Student: The site's most distinctive residue is an arginine that reaches both helices of an 80-residue minibinder. It belongs to a DUF3800 domain-containing protein from an unclassified Paracoccus.

Target: MSESYNVYVDESSQTKSRYLIIGGVILRASEEPEILARLSAARLPDLPKGELKWGKVSRAKLEAYKRVCDVLFQYDRLHYYCVVVDRQKQRHEDFNGGSSDVGFNKEIYQLANKLAKHYTSGPFNLYLDQRSTNNTPEELRIILNRGRARAGDARRHPFRRCQFLCSKSTPMLALPDLMNGALAYRLNARDTAEGASSSKQDLCRHILGRASVQNPFQDTAVTGKFCIWHRRLR

Starting binder: DDFDDDDDDDDDDDHGHHKHHKNGSKDDYKELKILAYEIEFYASELLEGDDNDEDDEEAKENLVISIGNFVKTAKKVLKQ

How does the binder sit?

Tutor: Its first helix lies along the target's K106, Y109 and I143, and both helices meet that arginine, R150. Every residue numbered above 80 here is the target's, and all substitutions are in the binder. Nothing has been assayed: structures and binding effects alike are model predictions. Each step is compared with the working design, the best so far.

Student: What do E31R and L47I do together?

Tutor: They are predicted to be harmful, and no reliable pose emerges. In the first helix, E31 forms a salt bridge with the target's R146, while L47 only grazes R234. Arginine would face a like charge, a plausible but unisolated cause.

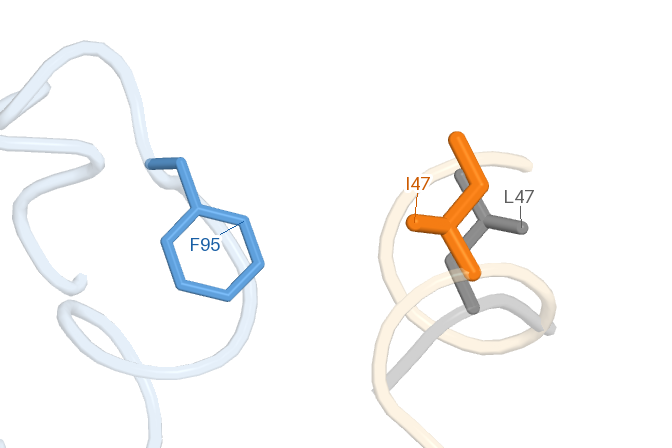
L47I is shown with the target's F95, with the old side chain gray, the new one orange and target residues blue. Throughout, dashed lines are the polar contacts of just the one model drawn; the text follows the consensus of the predictions, so the two can differ.

Student: And E38V?

Tutor: The prediction is very harmful, with no dependable placement. E38, on the first helix, rests against the target's I143 and pairs with R146 and R150. Valine removes the charge and puts a branched, greasy group near those arginines.

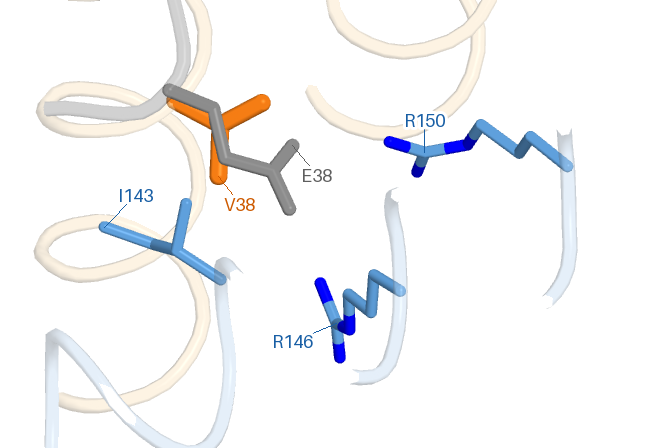
E38V is shown with the target's I143, R146 and R150.

Student: What about E31Y?

Tutor: It is predicted to be harmful, leaving the pose uncertain. Tyrosine cannot keep the salt bridge to the target's R146. Both replacements so far remove the acid, suggesting that it matters.

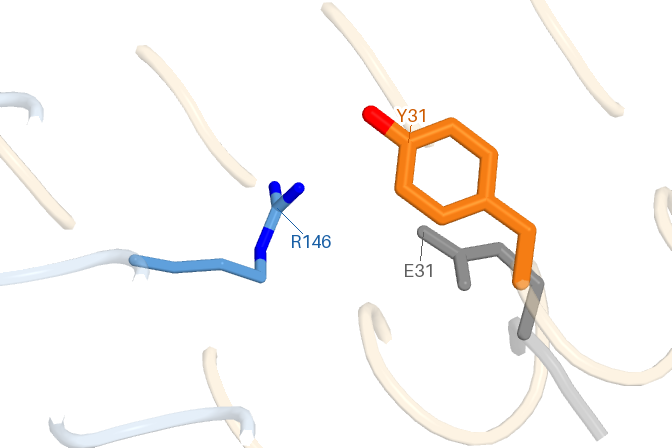
E31Y is shown with the target's R146.

Student: How does E38S with E48D fare?

Tutor: The pair is predicted to be harmless but no gain, so it is not kept. S38 loses both salt bridges and only brushes the target's I143. In the loop, D48 keeps K106, gives up R231 and gains a backbone hydrogen bond with R234. So E38's charge is not indispensable: perhaps D48 compensates, or serine suits this polar helical position better than valine.

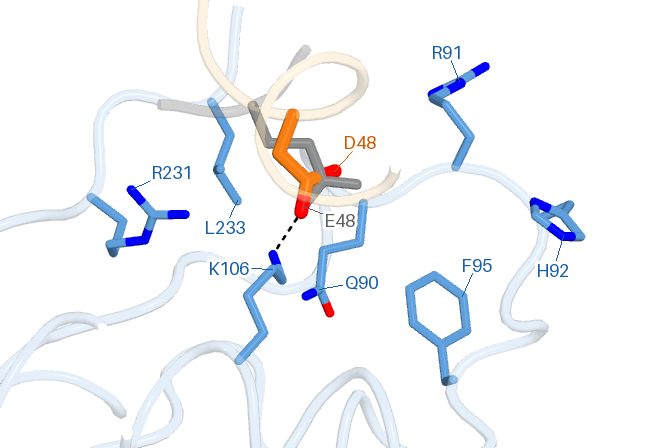
E48D is shown with target residues including K106, R231 and L233.

Student: What happens with A43E?

Tutor: This substitution is predicted to be helpful and enters the working design. Neither side chain at this first-helix position holds a steady target contact. However, the binder's Y37 gains packing on V102, S44 a hydrogen bond to R231, and E45 a salt bridge with K117, so the benefit may be indirect.

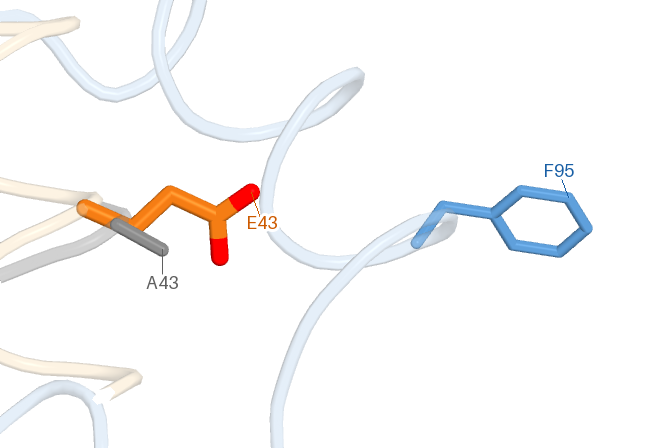
A43E is shown with the target's F95.

Student: Y42I with E45L?

Tutor: That step is predicted to be harmful. On the first helix, Y42 lies against the target's Y109 and hydrogen-bonds to R150, which isoleucine hardly reaches. L45 packs on Y109 but cannot reproduce E45's hydrogen bond to it or its salt bridge with K117. Either loss could be responsible.

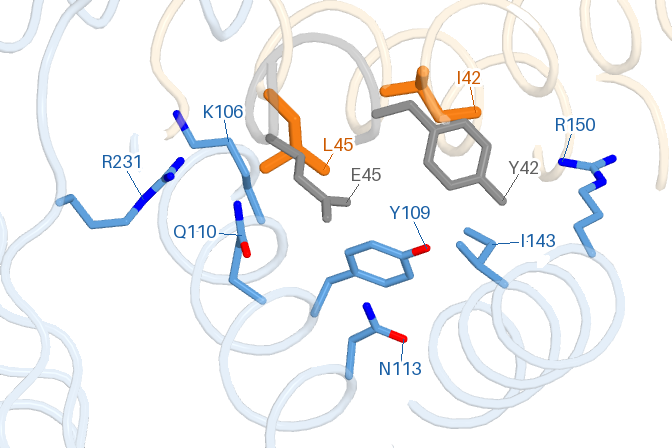
E45L and Y42I are shown with target residues including Y109, Q110 and R150.

Student: What about F41Y, E48K and N62Y together?

Tutor: They are predicted to be very harmful, and the binder has no trustworthy pose. F41 nestles among the target's N105, K106, Y109 and I143, where a hydroxyl might not fit. Lysine would oppose R231, E48's salt-bridge partner, and tyrosine adds bulk where N62 meets R150. The blame cannot be divided.

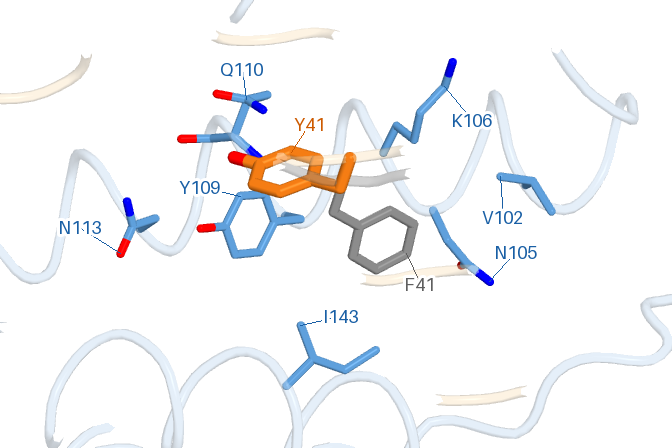
F41Y, laid onto the earlier design's pose, is shown with target residues including N105, K106, Y109 and I143.

Student: And N62D alone?

Tutor: The model predicts it to be harmful, with no convincing placement. N62, on the second helix, packs against the target's R150. An acid there looks attractive, so the contacts do not explain this result.

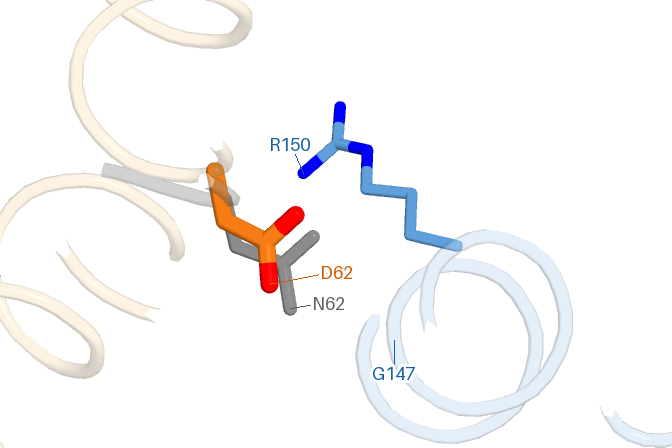
N62D is shown with the target's G147 and R150.

Student: What does D4E with E48D give?

Tutor: The pair is predicted to be helpful, and both carry forward. Position 4, in the leading loop, makes no steady contact either way. D48 keeps the salt bridge with the target's R231, hydrogen-bonds to R232's backbone and no longer sits close to the like-charged E107. The binder's G49 gains a backbone bond with R232. Less repulsion may contribute, though neither substitution is isolated.

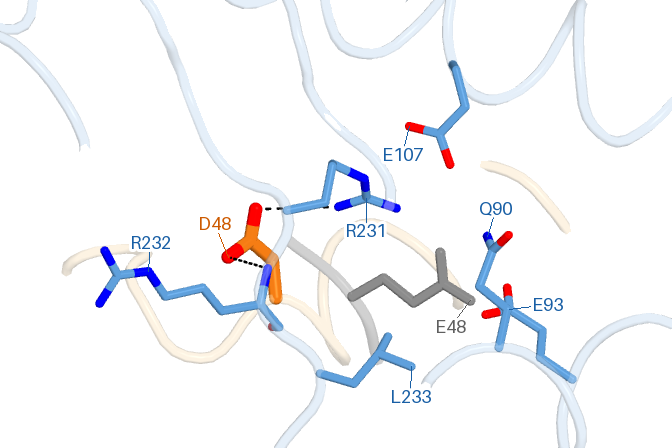
E48D is shown with target residues including E107, R231 and R232.

Student: Then D48H?

Tutor: It too is predicted to be helpful and joins the working design. Histidine trades the salt bridge for packing along the target's R231, R232 and L233, plus a backbone hydrogen bond to R231. The binder's D50 gains a salt bridge with K114. Fit against this terminal loop seems to matter more than a negative charge.

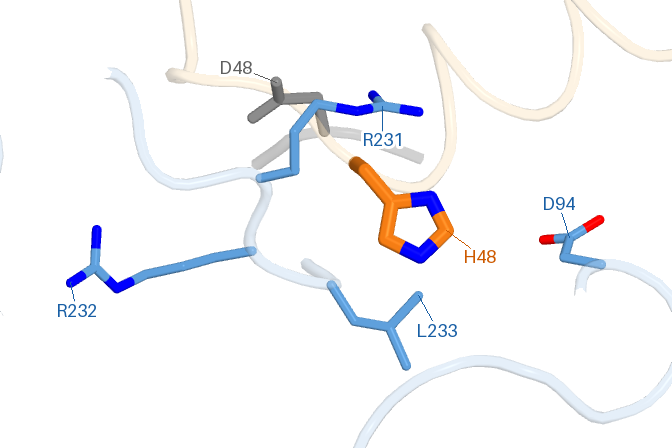
D48H is shown with the target's D94, R231, R232 and L233.

Student: How about D50E?

Tutor: The predicted effect is very harmful. The longer loop side chain leaves the target's K114 for W229, R231 and R232, while the binder's K33, I34 and F41 each lose a contact. It may disturb the seating of the first helix; new local contacts do not guarantee a better design.

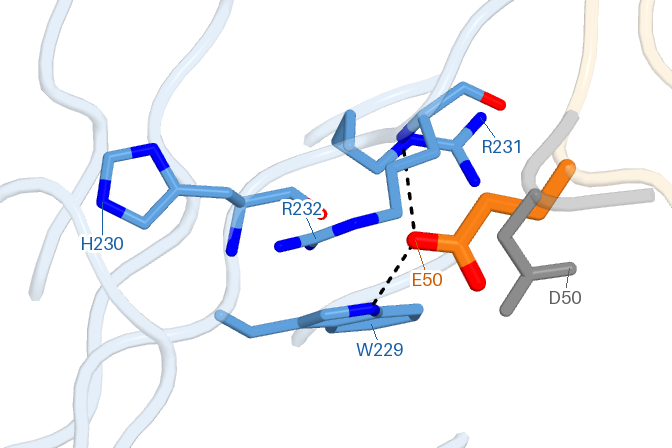
D50E is shown with the target's W229, H230, R231 and R232, with the old binder laid onto the new pose.

Student: L46F with E58D?

Tutor: Together they are predicted to be harmful. Position 46, in the first helix, only skims the target's R234 with either side chain. On the second helix, E58 bridges to K117 and R148 and packs on A151, whereas D58 holds no steady contact. Aspartate is probably too short, although F46 may contribute.

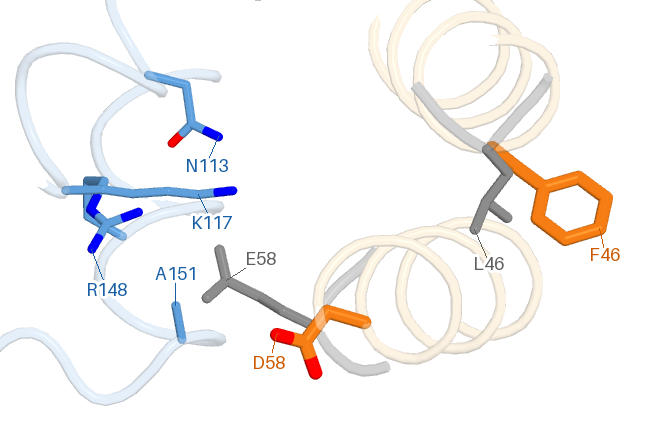
E58D and L46F are shown with the target's N113, K117, R148 and A151.

Student: What does G49A change?

Tutor: It is predicted to be harmless, with no advantage, so glycine stays. Where G49 lightly touches the target's R232 and R234, alanine makes a backbone bond with R232. D50 loses its salt bridge with K114, suggesting that this loss alone does not explain D50E.

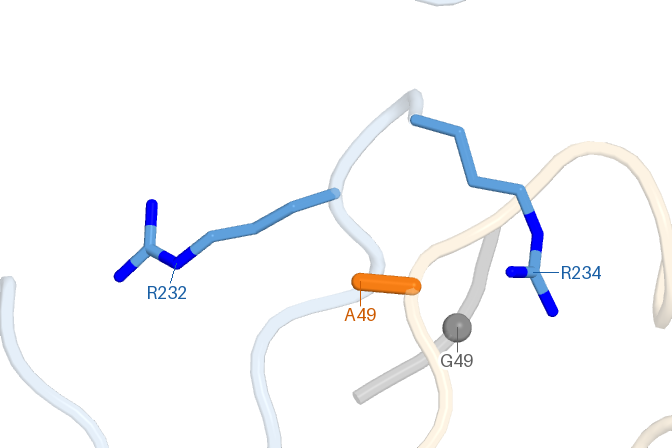
G49A is shown with the target's R232 and R234.

Student: And D2T, E31D and E45M?

Tutor: This step is predicted to be very harmful. Position 2 stays without steady contacts, and D31 still pairs with the target's R146. M45 packs on K106 and Y109 in place of E45's contacts with Q110 and K117. The pose shifts, and the binder's K33 lets go of N134 and E139. As with leucine, a greasy residue at 45 is suspect, but not isolated.

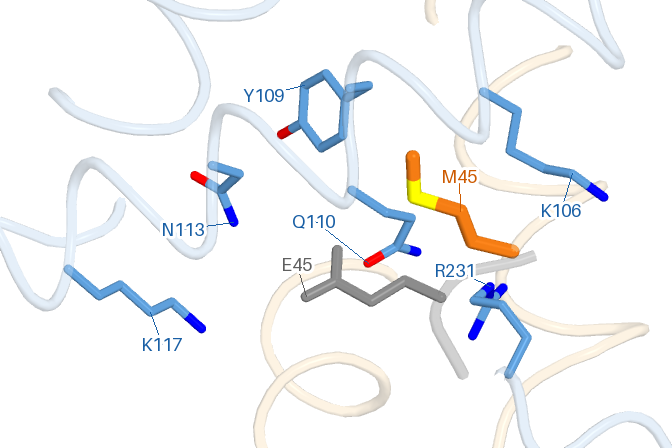
E45M is shown with target residues including K106, Y109, Q110 and K117.

Student: What about D2W, L47E and D51E?

Tutor: They are predicted to be helpful, and all are kept. W2 finds no steady contact, and E47 retains leucine's backbone bond with the target's R234. In the loop, E51 newly packs on D219 and makes a backbone hydrogen bond to it, despite their like charges. The binder's E45 gains hydrogen bonds to Y109 and N113, while D55 loses K117. No single substitution can take the credit.

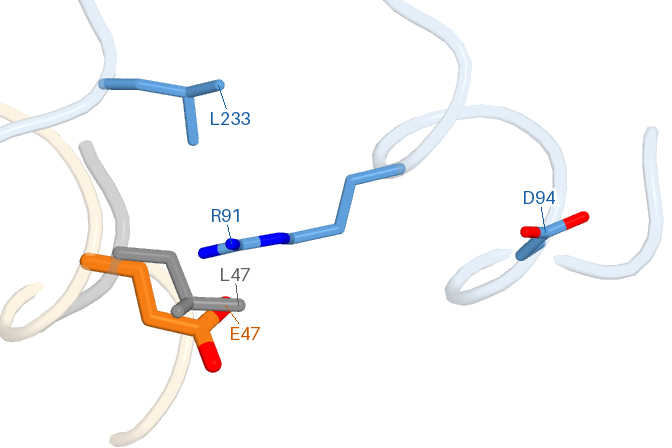
L47E is shown with the target's R91, D94 and L233.

Student: Which design is best overall?

Tutor: The one carrying D2W, D4E, A43E, L47E, E48H and D51E. It is predicted to be far better than the start, with a confidently modelled interface.

Final binder: DWFEDDDDDDDDDDHGHHKHHKNGSKDDYKELKILAYEIEFYESELEHGDENDEDDEEAKENLVISIGNFVKTAKKVLKQ

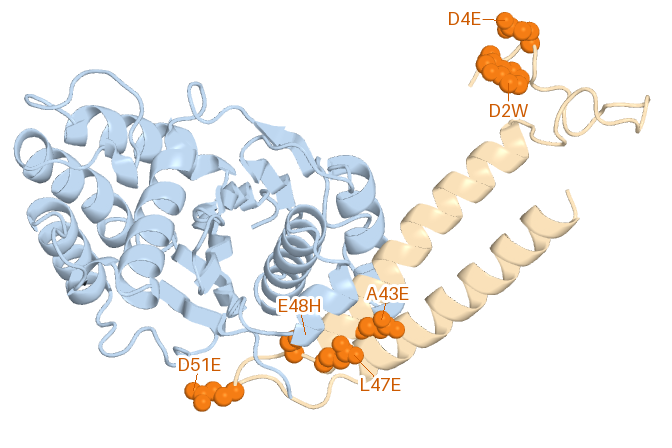
The final complex is shown with the target pale blue, the binder pale orange and the changed side chains as orange spheres.

Student: So what does this target want?

Tutor: The predictions favor a nonpolar center bordered by acids that meet the target's lysines and arginines. The binder's I34 packs on I142 and I143, and the aromatic F41 and Y42 on Y109, though none is varied alone. Glutamates at 31, 38, 45 and 58 reach R146, R150, K117 and R148, with serine tolerated at 38 alongside D48. Asparagine is preferred to aspartate at 62, against R150.

In the loop, they favor histidine at 48 along the target's R231 to L233, a small residue at 49 and aspartate at 50. Glutamate at 43 appears to help indirectly.

They disfavor tyrosine at 31, valine at 38 and glutamate at 50. With less certainty, since these come in combinations, they also argue against positive charges facing arginines, greasy residues at 45 and a shortened acid at 58.